Designing a minibinder for a Rhodococcus DUF732 protein

The starting design is a 90-residue helical minibinder that rests its first and third helices against the target, a DUF732 domain-containing protein from Rhodococcus. All structures and binding effects here are computed, not measured.

Target sequence: MVRTTTTKASSIDSSGAPLFIAALNRLDFPNEYGNDYLYLQAIYVCASLDEGKTFVATGAGLLESNPEWTPEQAGQLAGIAIGAFCDQHEGKIPGR

Starting design: STKAGIQFVIALTQNTINEGNLGEEEIKGIDNIDSINVDGLDLLIEQVDEFLDDVKGSDKPLVKKLKAVLKELKDRVKAVKALKAAKAAQ

Computed backbone of the complex, before any changes:
């Protein structure tokens, strides 16, 4: 499976990166392509929400780019990315 | 693909019913009905409704399935709200 995500041209804010990776490691989150790939997914999450998309639409996009992930995994990554990198979007997370 | 995205939303909605203790028997047997976060469930319903509007012309069998699962979620949330209201009136 080709793991390609189209990422907006925005810089990665590294201040949340250790917390993001630590949280995913505690969940034994799939890391087939390394931490940089996971950071790119987090950038996608924040950019998608910045554009006005919902959490549900953002999660759908994650699974479209990562069809081997479960819906739970896509939601977990999205939620953790929000908390780590773009917490102004915390209110968009349903069911928490 | 759009198909994978719709499948994600179907699975998310179904998992919310299953894992949120929203099953018919689970609702009736739950001692702590107050712990069910109806505001969060309402937000999910709102976002799934919006997603459906975005994909309404695509993958009609999957859209039909998502509509059915969403209706089930809506019905379960309605039941939870009714039980919370009845408990509050005690």
């Amino acid at each position: 499976m080709v793991r390609t995500t189209t990422t907006k041209a925005s810089s990665i804010d590294s201040s949340g990166a250790p917390l993001f990776i630590a949280a995913l490691n505690r969940l034994d989150f799939p890391n087939e392509y390394g931490n940089d790939y996971l950071y790119l997914q987090a950038i996608y999450v924040c950019a998608s929400l910045d554009e006005g998309k919902t959490f549900v639409a953002t999660g759908a996009g994650l699974l479209e780019s990562n069809p081997e992930w479960t819906p739970e995994q896509a939601g977990q990554l999205a939620g953790i990315a929000i908390g780590a990198f773009c917490d102004q979007h915390e209110g968009k997370i349903p069911g928490r | 693909s759009t198909k994978a995205g719709i499948q994600f939303v179907i699975a998310l909605t179904q998992n919310t019913i299953n894992e949120g203790n929203l099953g018919e028997e689970e609702i009736k047997g739950i001692d702590n009905i107050d712990s069910i976060n109806v505001d969060g469930l309402d937000l999910l319903i709102e976002q799934v409704d919006e997603f459906l509007d975005d994909v309404k012309g695509s993958d009609k069998p999957l859209v039909k399935k998502l509509k059915a699962v969403l209706k089930e979620l809506k019905d379960r949330v309605k039941a939870v709200k009714a039980l919370k209201a009845a408990k509050a009136a005690q």

On binder helix 1, Phe8 nestles among target Gly59, Ala60, Leu63, Pro71 and Ala74. On helix 3, Gln47 hydrogen-bonds to the target backbone at Phe55, Val56 and Lys92, while Leu43 and Leu44 lean on Pro94 in a target loop.

1. Q: Binder Glu19 has no lasting target contact, Leu43 meets target Lys92 and Pro94, and Phe51 meets target Val56 and Ala60. Is predicted binding stronger or weaker with E19R+L43Q+F51L?
A: Much weaker. No reliable pose emerges. Lost hydrophobic packing at 43 or 51 is a plausible cause, though neither is tested alone.

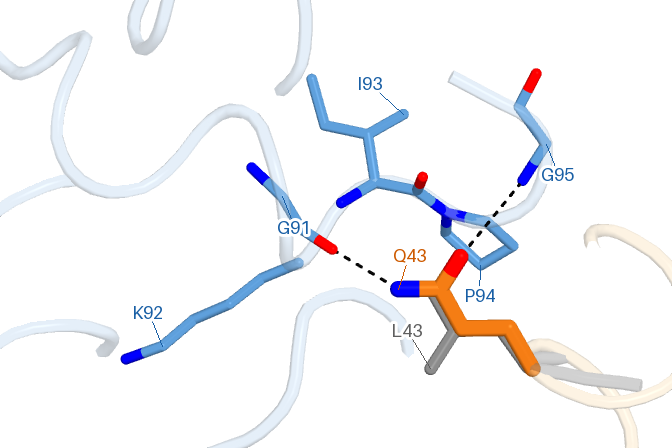
L43Q near target Lys92 and Pro94, with the old side chain gray, the new one orange and target residues blue. In every panel, a dashed line is a polar contact in that particular model; the text goes by what most predictions agree on, which may be fewer bonds.

2. Q: Binder Gly5 grazes target Ala60 and Glu64, and loop residue Asn37 grazes target Gly95 and Arg96. What is G5I+N37W expected to do to binding?
A: Likely diminish it sharply. The binder's placement becomes uncertain, perhaps because one or both sites lack room for the added bulk.

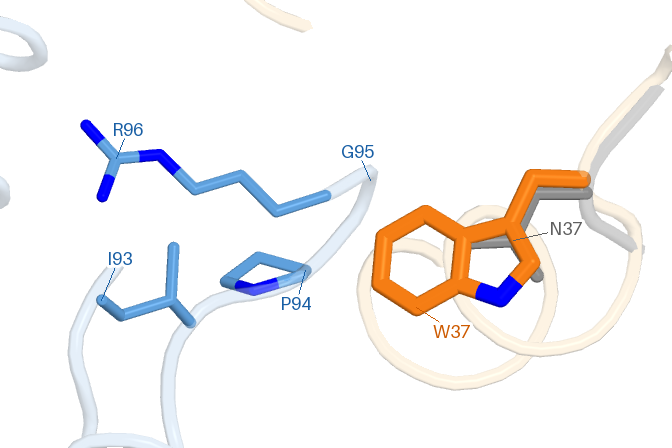
N37W laid onto the earlier design's pose, near target Gly95 and Arg96.

3. Q: Binder Ala4 brushes target Leu63 and Glu64, while Phe8 lies between target Leu63 and Pro71. Is A4E+F8M positive, negative or null for predicted affinity?
A: Strongly negative, most likely. The complex has no dependable arrangement. Flexible methionine may replace a flat ring poorly, and binder Glu4 may repel target Glu64.

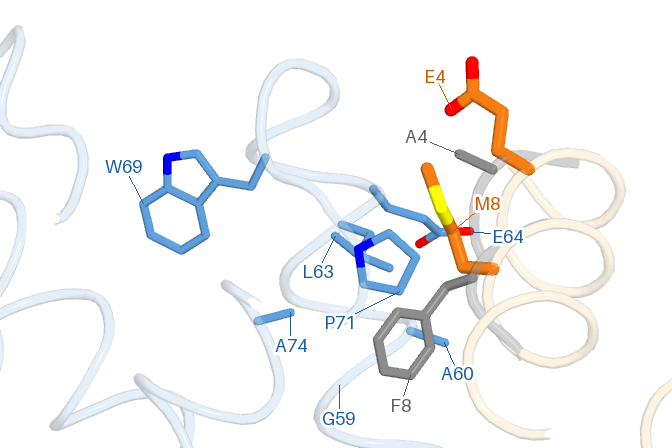
F8M and A4E near target Leu63, Glu64 and Pro71.

4. Q: Binder Gly57, in a loop, and Leu62, in helix 4, have no consistent target contact. If I introduce G57D+L62A, does predicted binding go down?
A: No, it goes up a lot, and this variant becomes the current lead. Neither new residue engages the target, yet binder Ala4 now rests on target Leu63 and Phe8 reaches target Val56. A subtle adjustment of the fold is possible, but the contacts give no direct explanation.

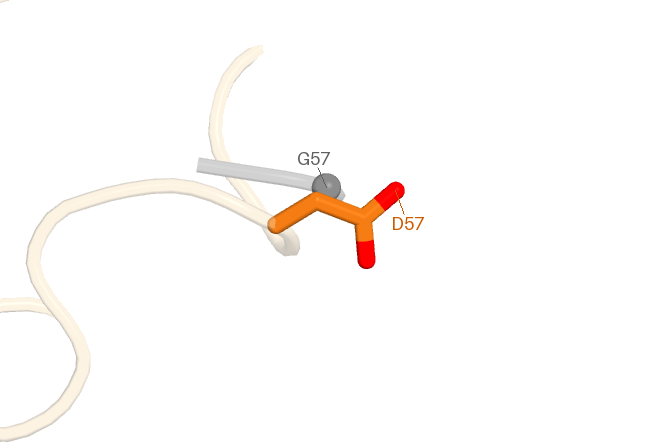
G57D, with no target residue close enough to draw.

5. Q: On binder helix 1, Thr2 skims target Glu64, Ala11 rests on target Pro71, and Leu12 skims target Val56. Pick the word for modelled binding with T2I+A11K+L12Y: stronger or weaker?
A: Much stronger, so these replacements join G57D+L62A in the current lead. Lys11 keeps the Pro71 contact and forms a salt bridge with target Glu72. Tyr12 lies against target Phe55 and Pro94 and hydrogen-bonds to the latter's backbone. Ile2 still only skims Glu64. Elsewhere, binder Asn37 settles against target Arg96, and Phe51 trades target Val56 for Ala57. The charge pair and the aromatic ring probably help, though their contributions are not separated.

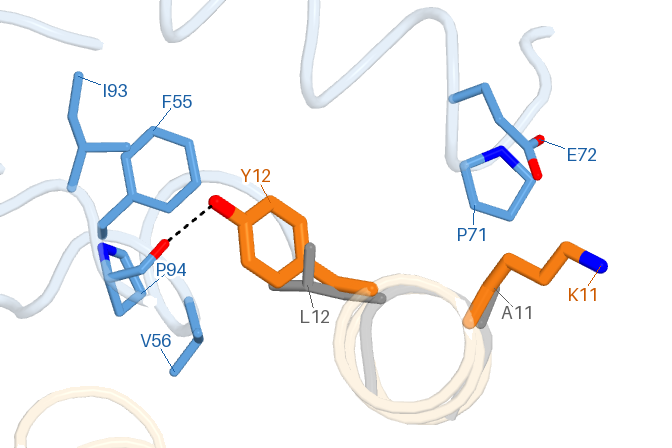
L12Y and A11K near target Phe55, Pro71, Glu72 and Pro94.

6. Q: Binder Phe8 fills a pocket including target Gly59, Leu63 and Ala74, and Leu43 lies on target Lys92 and Pro94. What should F8Y+L43Y do to computed binding?
A: Likely reduce it greatly. No trustworthy pose remains. A hydroxyl may be costly to bury in the nonpolar pocket, or a ring may crowd position 43.

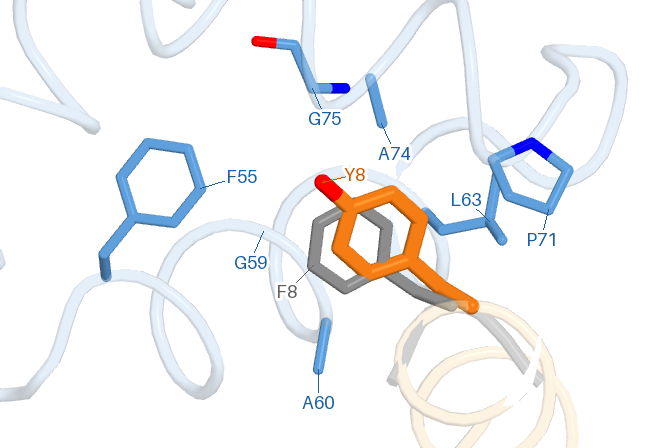
F8Y laid onto the earlier design's pose, among target Gly59, Leu63 and Ala74.

7. Q: Binder Phe8 occupies that same pocket, and Asn37 hydrogen-bonds to the backbone of target Arg96. How does F8A+N37W rate for predicted affinity: positive, negative or null?
A: Heavily negative, most likely. The binder cannot be placed with confidence. Alanine would leave the pocket largely empty, and tryptophan may disrupt the loop's hydrogen bond.

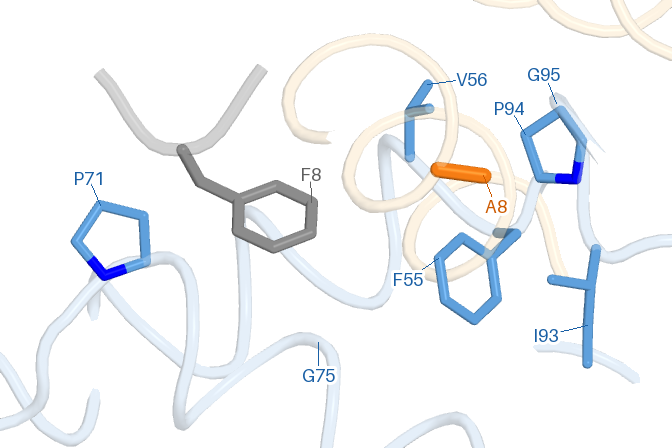
F8A laid onto the earlier design's pose, with target Val56, Pro71 and Gly75.

8. Q: Binder Asn37 holds target Arg96, whereas Ala62 has no steady target partner. If I make N37D+A62G, does modelled binding fall?
A: Yes, it drops steeply, leaving no convincing pose. Aspartate might seem suited to an arginine neighbor, but its side chain cannot donate a hydrogen bond as asparagine's can. Glycine may also loosen helix 4.

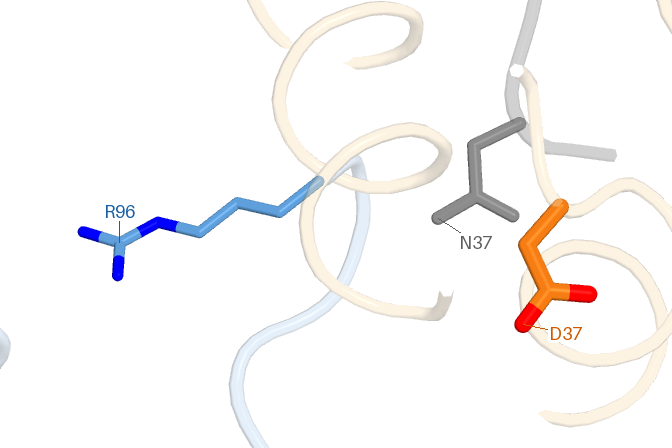
N37D laid onto the earlier design's pose, beside target Arg96.

9. Q: Binder Ser1 and Gly5 lightly touch target Glu64, and Gly5 also grazes target Ala60. Is S1N+G5Y predicted to make binding stronger or weaker?
A: Far weaker. The docking is unresolved. Tyrosine at 5 may keep helix 1 from approaching the target, although S1N could contribute.

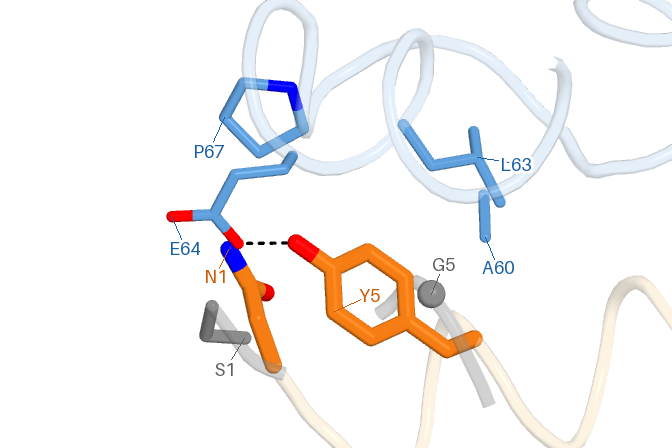
G5Y and S1N near target Ala60, Leu63 and Glu64.

10. Q: Binder Thr16 just reaches target Gly95, and Val48 just reaches target Val56. What is the expected effect of T16L+V48G on binding?
A: Likely a large loss. Neither new residue keeps a steady target contact, and binder Leu43 loses its packing against target Pro94. Glycine may destabilize helix 3, which carries Leu43.

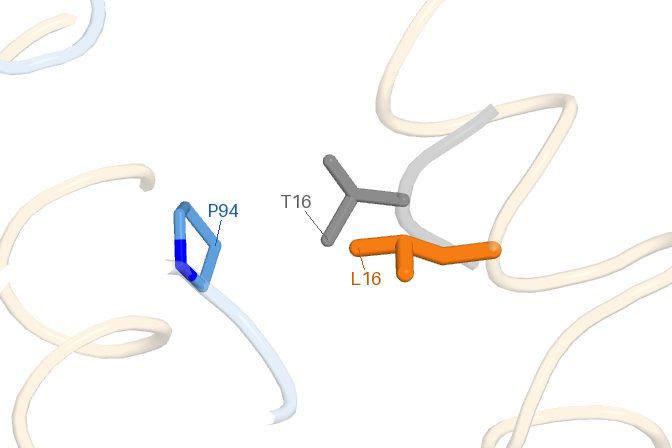
T16L near target Pro94, with the old binder laid onto the new pose.

11. Q: Binder Tyr12 engages target Phe55 and Pro94, while Glu50 brushes target Thr54. Is Y12A+E50Q positive, negative or null for computed affinity?
A: Very negative, most likely. No clear binding mode is found. Losing tyrosine's ring and hydrogen bond is the likelier cause, but E50Q is not ruled out.

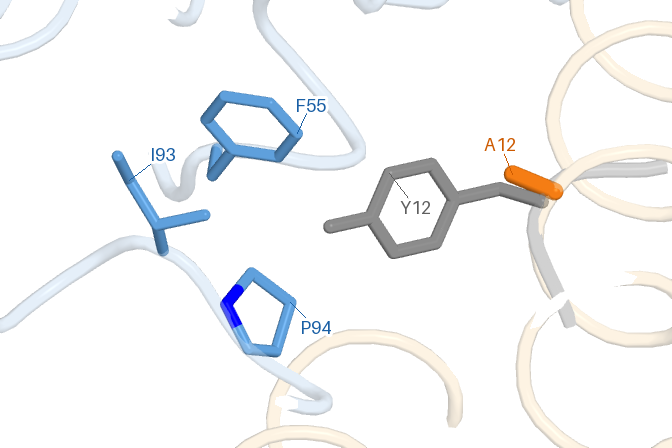
Y12A laid onto the earlier design's pose, near target Phe55, Ile93 and Pro94.

12. Q: Binder Gln7 grazes target Pro71, Leu43 presses on target Lys92 and Pro94, and Val48 grazes target Val56. With Q7L+L43I+V48M, does predicted binding go down?
A: Yes, by a wide margin, and the pose is unreliable. Isoleucine branches closer to the backbone than leucine and may fit the target loop less well, though the other replacements could matter as much.

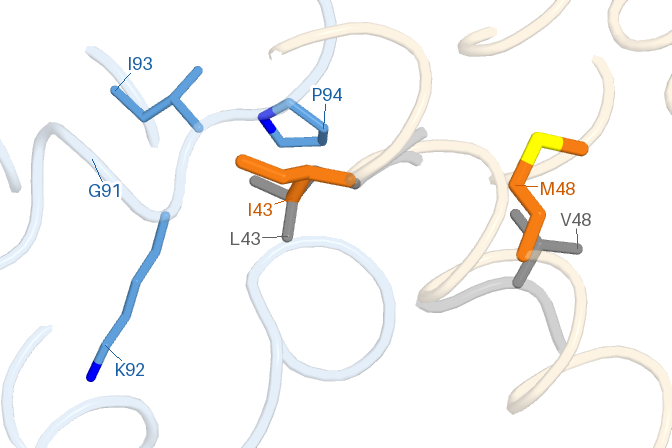
L43I and V48M, with target Lys92, Ile93 and Pro94.

13. Q: Binder Gly5 has faint contact with target Ala60 and Glu64, as Leu41 does with target Gly95. Stronger or weaker: which describes modelled binding for G5I+L41Y?
A: Much weaker. Again there is no credible pose with a large side chain at 5. Crowding there is plausible, though each such variant carries another replacement.

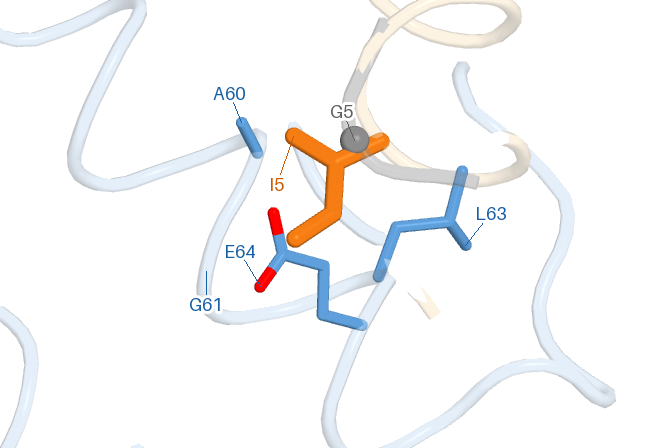
G5I laid onto the earlier design's pose, near target Ala60 and Glu64.

14. Q: Binder Ser1 skims target Glu64, Phe8 sits in the pocket by target Leu63, and Leu41 skims target Gly95. What is S1N+F8L+L41V predicted to do to binding?
A: Likely weaken it severely. The placement is doubtful. Leucine is nonpolar too, so the pocket may need phenylalanine's size and flat shape, although F8L is not isolated.

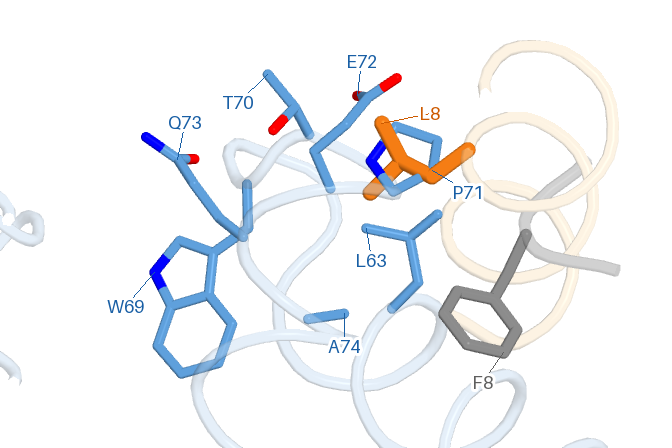
F8L laid onto the earlier design's pose, near target Leu63, Pro71 and Ala74.

15. Q: The binder's Lys28, in a loop, and its own Glu72, in helix 4, make no sustained target contact. Is K28E+E72K positive, negative or null for predicted affinity?
A: Null, most likely, and the current lead stays. The new residues also lie off the interface, which probably explains why reversing their charges matters so little.

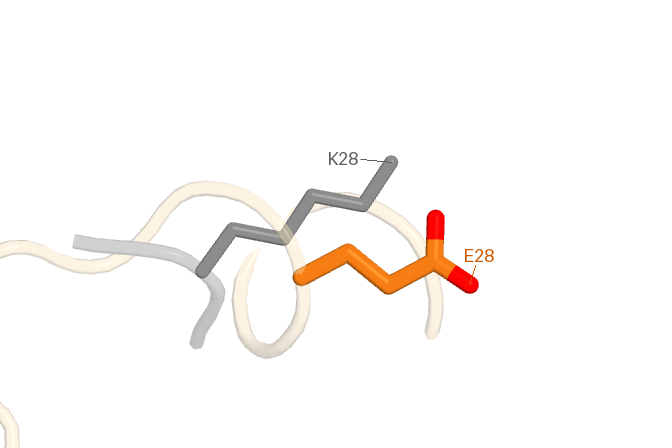
K28E, with no target residue close enough to draw.

16. Q: Binder Gly5 grazes target Ala60 and Glu64, while Lys11 rests on target Pro71 and pairs with target Glu72. If I introduce G5A+K11A, does computed binding drop?
A: Yes, greatly. Ala5 gains packing against Ala60 and Glu64, and Ala11 keeps Pro71, but the salt bridge is gone. Binder Ala4, Val9 and Phe51 also lose target Leu63, Val56 and Ala57, respectively. The missing charge pair probably hurts, and even a methyl at 5 may nudge helix 1 outward.

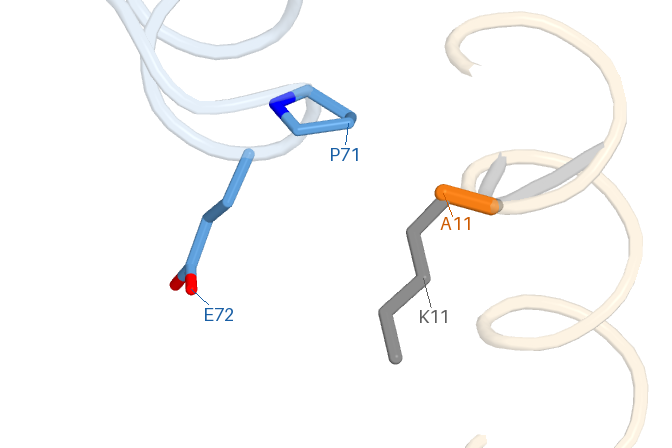
K11A beside target Pro71 and Glu72.

The best design overall is variant 5, which carries T2I+A11K+L12Y+G57D+L62A and is predicted to bind far better than the start.

Final design: SIKAGIQFVIKYTQNTINEGNLGEEEIKGIDNIDSINVDGLDLLIEQVDEFLDDVKDSDKPAVKKLKAVLKELKDRVKAVKALKAAKAAQ

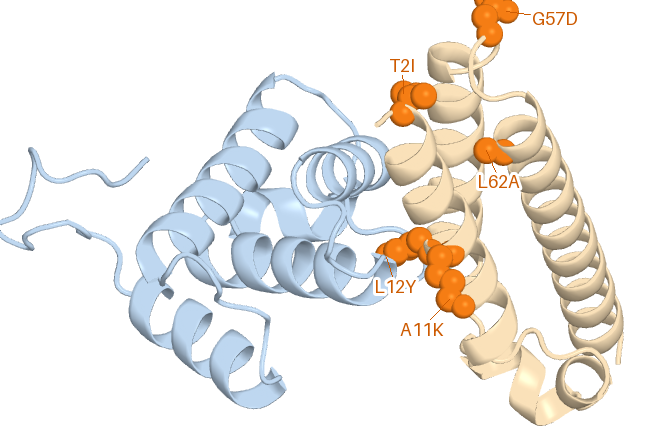
The whole final complex, with the target pale blue, the binder pale orange and side chains that differ from the start as orange spheres.

On binder helix 1, the predictions favor phenylalanine at 8 for the nonpolar pocket, lysine at 11 opposite target Glu72, and tyrosine at 12 to pack and hydrogen-bond at target Pro94. Binder Ala4 and Val9 add compact nonpolar contacts, and Asn15 hydrogen-bonds to target Glu72.

Elsewhere on the binder, they favor the amides Asn37 and Gln47 for bonding to the target backbone, Gly40 backbone to backbone with target Gly95, leucines at 43 and 44 against target Pro94, and Phe51 over target Ala57 and Ala60. Asp57 and Ala62 are favored as a pair despite lying off the interface.

The predictions disfavor variants that add bulk at binder position 5, put glycine at helical positions 48 or 62, or replace Phe8, Lys11, Tyr12, Asn37 or Leu43. Because replacements always come in combination, each single-position warning remains an inference.